Fitting a nanobody to a Bradyrhizobium DUF1330 protein

This site posed a problem of mixed chemistry: leucine, valine and proline lay among glutamate and lysines on a helical stretch, beside strands and loops carrying further charges. A binder had to cover the greasy patches while accommodating their polar neighbors. The target was a DUF1330 domain-containing protein from Bradyrhizobium, and the binder was a nanobody. All structures and effects here came from computational prediction and may not reflect real binding.

Target sequence: MKTRYSVTLAMLAGFGLGAIAVQGLNAQATPPVYQVVEIEPSDMETYLKDYVPKAQAAIKSAGGKFLAAGGKTTTIEGEPPKPRIVIQQWDSVEKIKAYRDSAAFKELLPLRNKLAKFRSFAVEGLPQ

Starting nanobody: QVQLVESGGGLVQAGDSLRLSCAASGRTENVLWTGWFRQALGKEREFVAVIFVDIGSTYYTDSVKGRFTISRDNAKNTVYLQMNSLKPEDTAVYYCARLYESSSSSSSSGSEKYYWGQGTQVTVSS

This is the structural model for those sequences.
């Protein structure tokens, strides 16, 4: 019952409840985490056929959302990006690590290592 | 059951443009990607371009970036490769390939269906 009788807390909780309510609203809007993945496939045909469908399915099932997946890159400054750039949104770094520890990822790891070189890192997003 | 038919190849001069088409018949659902590969005489088949269905992301091999564009017409179940500024090095048989997701929803490792077209010759003379 989120009704009315919050009023009874107004005094002591003027700042406290206000702060708690603001923190509660901010806590419900937890910042996302973005994983940037740089990929250099060595055998693109096999990579596309055998790895990508399984990896995309596993990542989506684990809670990853693809924001960019191998789109055209344009170098603005510095060294060009690696051939394939993937950007994923996750709820937390812990979710990324849980995926990396999963049976699904471990099953894919031999194929992943055979078919491409990977470099990845996570960046905490701004509060939403 | 799925058939892929390439068309639009031919003999052209360096600097010309061609548009290849890959028309698919049969299954239209659960397409994961459609792509173009090419094989020059005496060479191994190499990747050219791919388009993924879900968000339309694309990849190109380095030698064609900026000159080739892959696109999809869902209504015609057709994928195109627009090839601009053609070079003699682009001479090859061009193949369309498509990957479908497995129809078995009970297994994440279900068999994917992978199909090739018969190819269309592109010859670029200097």
């Amino acid at each position: 019952m989120k009704t009315r009788y919050s009023v009874t807390l107004a005094m002591l909780a003027g700042f406290g409840l206000g702060a708690i309510a603001v923190q509660g609203l901010n806590a419900q809007a937890t910042p996302p985490v973005y994983q940037v993945v740089e990929i250099e496939p060595s055998d693109m045909e096999t990579y596309l056929k055998d790895y990508v469908p399984k990896a995309q399915a596993a990542i989506k099932s684990a809670g990853g959302k693809f924001l960019a997946a191998g789109g055209k890159t344009t170098t603005i400054e510095g060294e060009p990006p690696k051939p394939r750039i993937v950007i994923q949104q996750w709820d937390s770094v812990e979710k990324i690590k849980a995926y990396r520890d999963s049976a699904a990822f471990k099953e894919l790891l031999p194929l992943r290592n055979k078919l491409a070189k990977f470099r990845s890192f996570a960046v905490e997003g701004l509060p939403q | 059951q799925v058939q892929l038919v390439e068309s639009g190849g031919g003999l052209v001069q360096a600097g010309d443009s061609l548009r290849l088409s890959c028309a698919a018949s049969g299954r239209t659902e659960n397409v994961l990607w459609t792509g173009w590969f090419r094989q020059a005489l005496g060479k191994e088949r190499e990747f050219v371009a791919v388009i993924f269905v879900d968000i339309g992301s694309t990849y190109y091999t380095d030698s064609v970036k900026g000159r080739f564009t892959i696109s999809r017409d869902n209504a015609k179940n057709t994928v195109y490769l627009q090839m601009n500024s053609l070079k003699p090095e682009d001479t090859a048989v061009y193949y369309c390939a498509r990957l479908y997701e497995s129809s078995s929803s009970s297994s994440s490792s279900g068999s994917e269906k992978y199909y090739w077209g018969q190819g269309t010759q592109v010859t670029v003379s200097s």

Numbering runs sequentially along each chain, without an antibody scheme. Substitutions are always in the binder, and target residues are labeled as such. Each variant was built on, and compared with, the best design up to that point, called the working design.

V50R replaced a CDR2 valine that rested against target L48. With it, the binder was predicted to hold the target far less firmly. No reliable pose emerged, but a long, charged side chain probably fitted badly against this leucine.

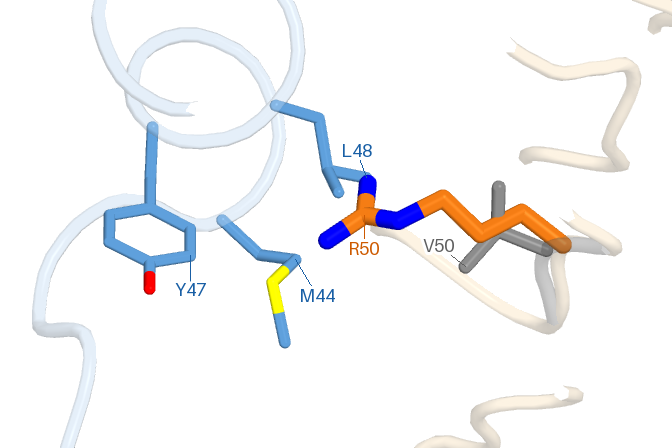
V50R laid onto the earlier pose near target M44, Y47 and L48, with the old side chain gray, the new one orange and target residues blue. Throughout, dashed lines are the polar contacts of just the one model drawn; the text goes by what most predictions agree on, which may be fewer bonds.

D54Q changed the CDR2 aspartate that formed a salt bridge with target K60. Predicted binding got worse, and the complex could not be placed with confidence. Glutamine can hydrogen bond but has no charge, so losing the ion pair was the likely cost.

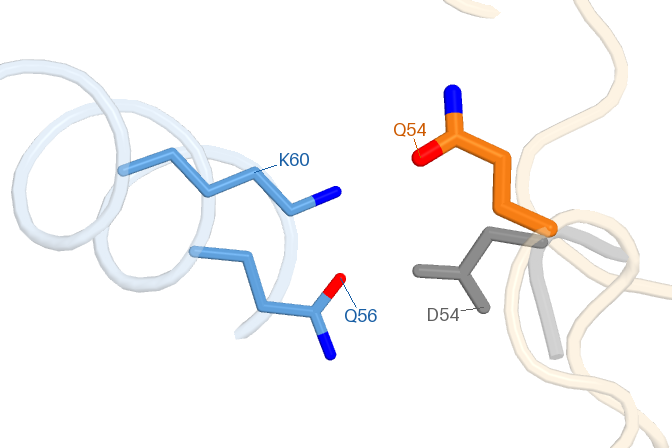
D54Q laid onto the earlier pose beside target Q56 and K60.

Y59R swapped out a CDR2 tyrosine lying against target G70 and R84. In the model, it appeared to compromise binding severely. The pose was uncertain, though a positive charge near target R84 and K72 could plausibly have been repelled.

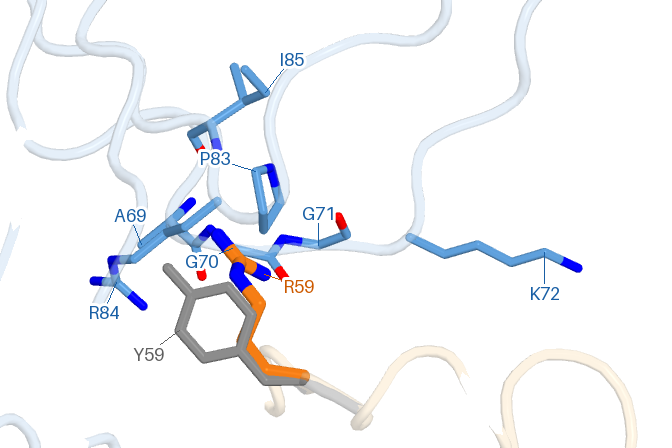
Y59R laid onto the earlier pose near target G70, K72, P83 and R84.

S57G removed a CDR2 side chain where serine had hydrogen bonded to the backbone of target A69. The binder's predicted hold was stronger, and this became the working design. Glycine only grazed A69, but binder F52 now met target R84 and binder I55 met target A69. Extra room or backbone freedom may have let the loop settle better.

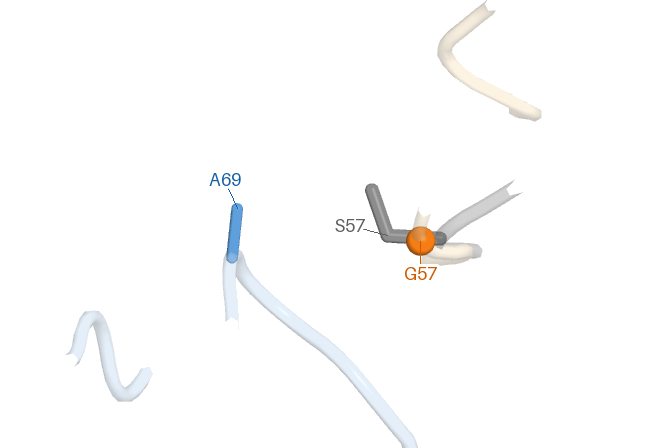
S57G next to target A69.

Y114F took the hydroxyl off a CDR3 tyrosine that hydrogen bonded to target E45 and leaned on target K49. The variant was expected to bind about as well as the working design and was not kept. The ring still met K49, suggesting that the lost hydrogen bond had added little.

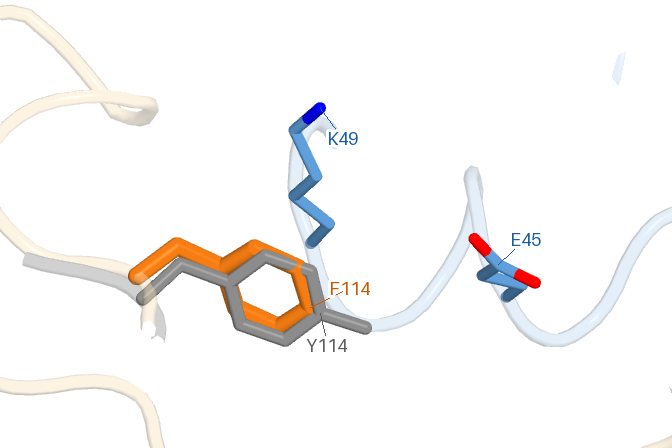
Y114F with target E45 and K49.

F52I exchanged the CDR2 ring that sat against target L48 and R84 for a branched aliphatic group. The modelled binder held the target about as firmly, so F52 stayed. Isoleucine merely brushed target V52 and Q56, while contacts shifted elsewhere: binder W33 gained target K49, and binder L99 lost target P53, among other changes. These may have balanced out.

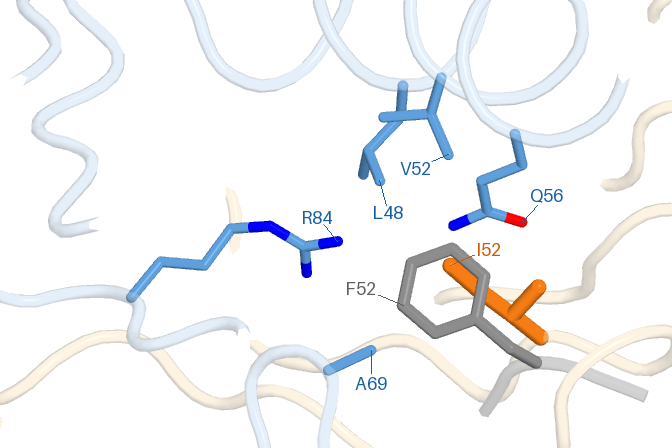
F52I among target L48, V52, Q56, A69 and R84.

F52Y added a hydroxyl to that same ring beside target L48 and R84. Computed binding got worse, with no dependable pose. The hydroxyl may have been crowded, or shielded from water without finding a partner.

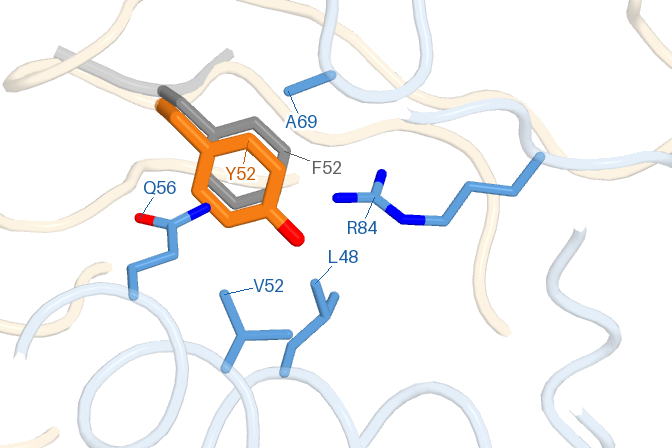
F52Y among target L48, V52, Q56, A69 and R84.

D54Y put an aromatic ring in place of the aspartate paired with target K60. According to the prediction, it badly compromised binding. There was no trustworthy pose to inspect, but tyrosine, like glutamine, lacked the charge, and its bulk may have made matters worse.

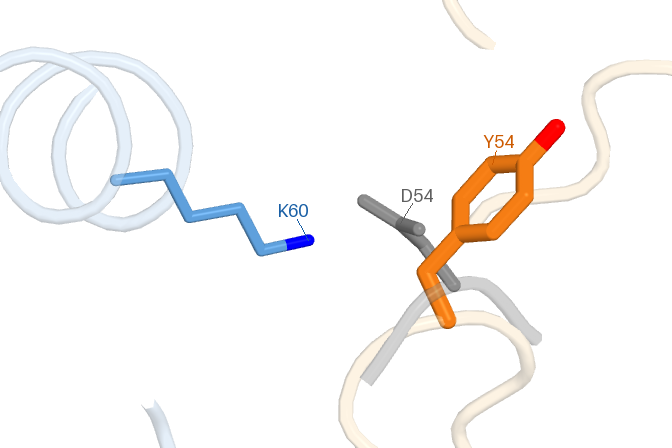
D54Y beside target K60.

F52L offered another aliphatic replacement for the ring on target L48 and R84. The predicted hold was essentially unchanged, and the working design stood. Leucine made only glancing contact with target Q56 and R84, and again binder W33 gained target K49 while binder L99 lost target P53. A smaller side chain seemed acceptable here if it was nonpolar.

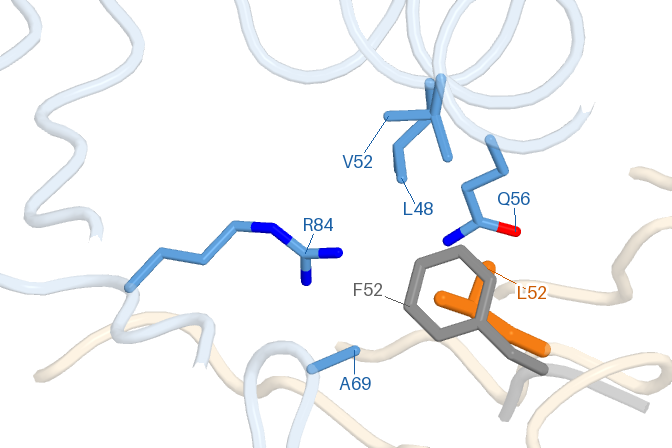
F52L among target L48, V52, Q56, A69 and R84.

G57E placed an acid where glycine had just skimmed target A69. The model suggested a less potent binder than the working design. Glutamate did form a salt bridge with target R84, hydrogen bond to target Q56 and touch A69. However, binder F52, I55 and L99 lost their contacts with target R84, A69 and P53, respectively. The attractive new bonds apparently did not repay the disturbed packing.

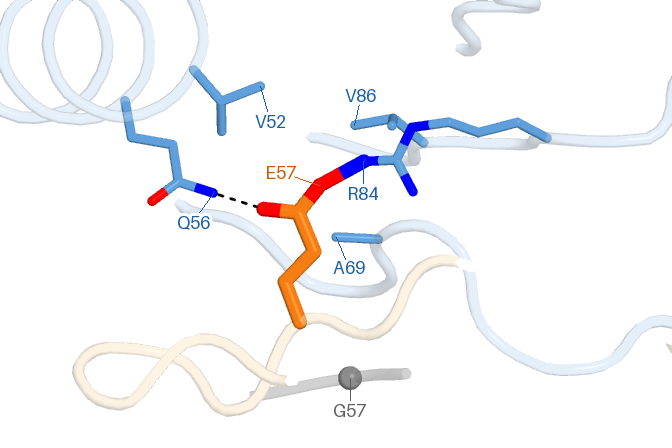
G57E with target V52, Q56, A69, R84 and V86.

L32M altered the CDR1 leucine resting on target P53. The binder was computed to hold on about as firmly, and the substitution was not adopted. Methionine touched the same proline and nothing new, consistent with an even trade of similar nonpolar groups.

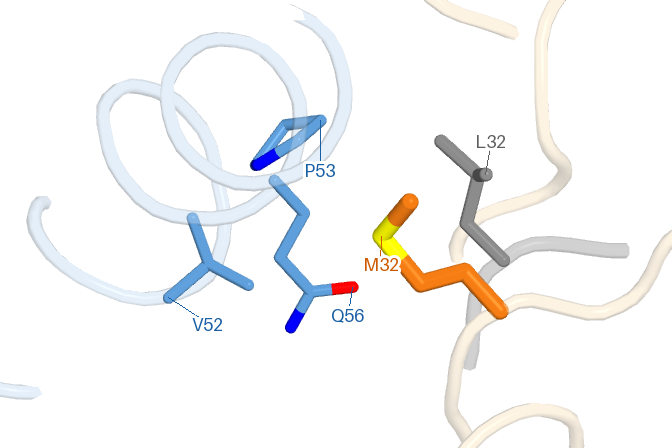
L32M near target V52, P53 and Q56.

L32F put a ring in place of that leucine on target P53. Predicted binding got better, making this the working design. Phenylalanine spread across target V52, P53 and Q56, although binder F52 lost target R84. Aromatic faces stack well on proline, and the broader coverage of the helix probably explained the gain.

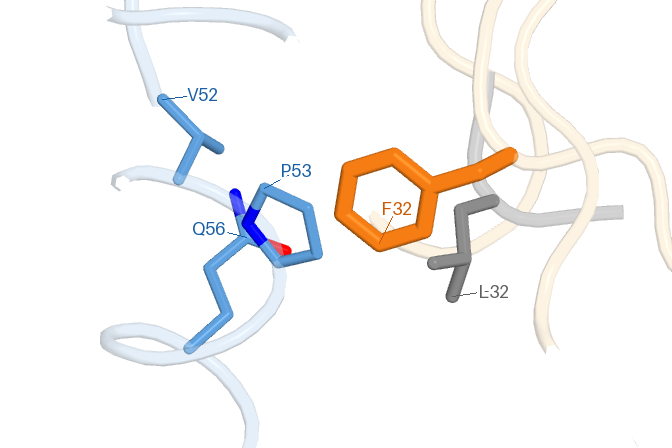
L32F near target V52, P53 and Q56.

F52H replaced a ring that by now lay against target L48 and V52. It appeared to compromise modelled binding heavily, and no convincing pose was found. Together with tyrosine, isoleucine and leucine, histidine suggested that avoiding polarity mattered more here than keeping a ring.

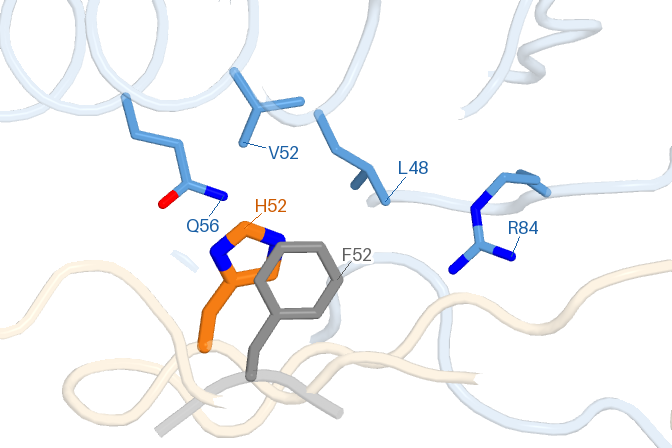
F52H among target L48, V52, Q56 and R84.

Y59P substituted the tyrosine that, in the working design, touched target M44, P83 and R84. The expected hold was stronger, and the substitution was carried forward. Proline contacted only target G70, so the contacts did not explain the gain. It may have restrained the backbone or relieved crowding, without bringing in a charge as arginine had.

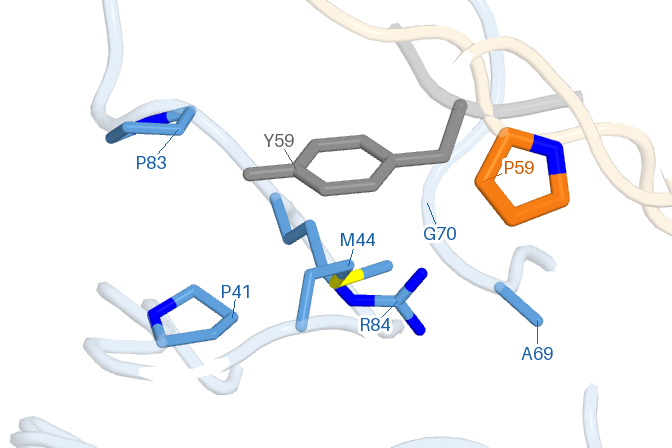
Y59P near target M44, G70, P83 and R84.

L99Q made a polar residue of the CDR3 leucine lying on target K49 and P53. The prediction was for a far less potent binder. Glutamine stayed against K49 and hydrogen bonded to its backbone, but it left P53, and binder Y114 lost its hydrogen bond to target E45. Since those two losses had been tolerated separately before, the likelier problem was an amide where the lysine's hydrocarbon stem favored a nonpolar neighbor.

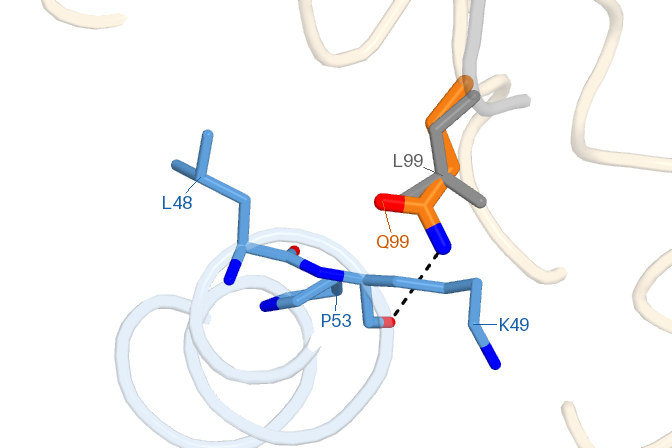
L99Q with target L48, K49 and P53.

W33L shrank a CDR1 tryptophan that lay against target L48 and hydrogen bonded to its backbone. The binder was predicted to hold the target more firmly, and this became the working design. Leucine kept the nonpolar contact without the hydrogen bond. Binder F52 gained target A69, binder L99 lost target P53, and binder Y114 moved its hydrogen bond to the backbone of target E45 while also packing against that residue. Less bulk may have allowed the surrounding residues a better fit.

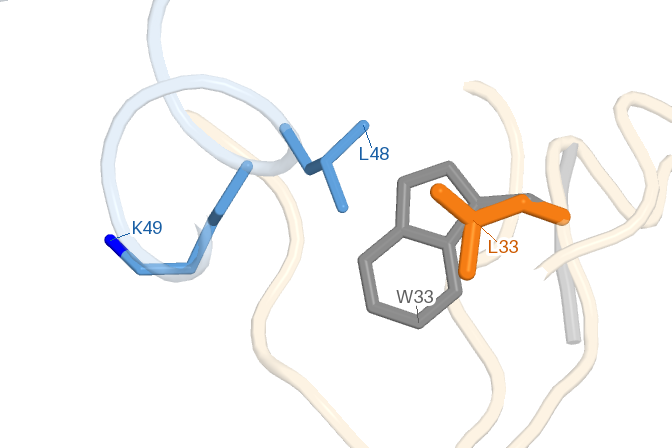
W33L beside target L48 and K49.

F32L restored the original leucine where phenylalanine covered target V52, P53 and Q56. Computed binding got worse, so F32 stayed. Leucine reached only P53, and a new contact between binder I55 and target Q56 evidently did not compensate. The ring's wider coverage seemed to matter in this background too.

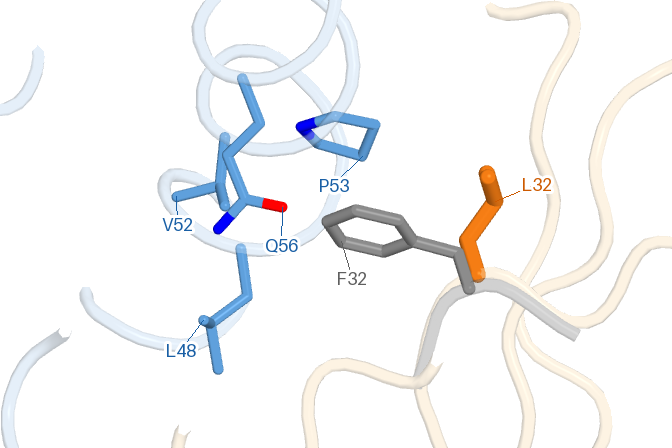
F32L near target L48, V52, P53 and Q56.

The best design overall carried L32F+W33L+S57G+Y59P. It was predicted to bind far better than the starting nanobody, with a confidently modelled interface.

Final sequence: QVQLVESGGGLVQAGDSLRLSCAASGRTENVFLTGWFRQALGKEREFVAVIFVDIGGTPYTDSVKGRFTISRDNAKNTVYLQMNSLKPEDTAVYYCARLYESSSSSSSSGSEKYYWGQGTQVTVSS

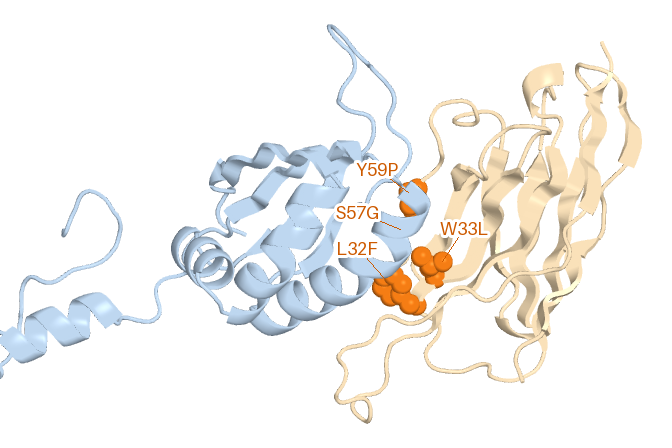
The final complex, with the target pale blue, the binder pale orange and side chains that differ from the start shown as orange spheres.

Above all, the predictions favored nonpolar cover for the target's helical face. Binder L33, F47, V50 and F52 surrounded target L48, an aromatic at binder 32 spanned target V52, P53 and Q56, and binder L99 lay along target K49. Binder 52 accepted phenylalanine, leucine or isoleucine, and binder 114 tolerated losing its hydroxyl. At the edges, the models favored keeping binder D54 opposite target K60. Binder F37, R45 and W116 met target E45, R45 through a salt bridge, though none of the three was varied. Near target A69 and G70, compact residues did best, with glycine at binder 57 and proline at 59.

The predictions argued against polar or charged side chains at binder 50, 52 and 99, neutral replacements for D54, arginine at 59 and glutamate at 57. They also gave little reason to chase hydrogen bonds for their own sake: two favorable substitutions gave one up, and two unfavorable ones made a new one.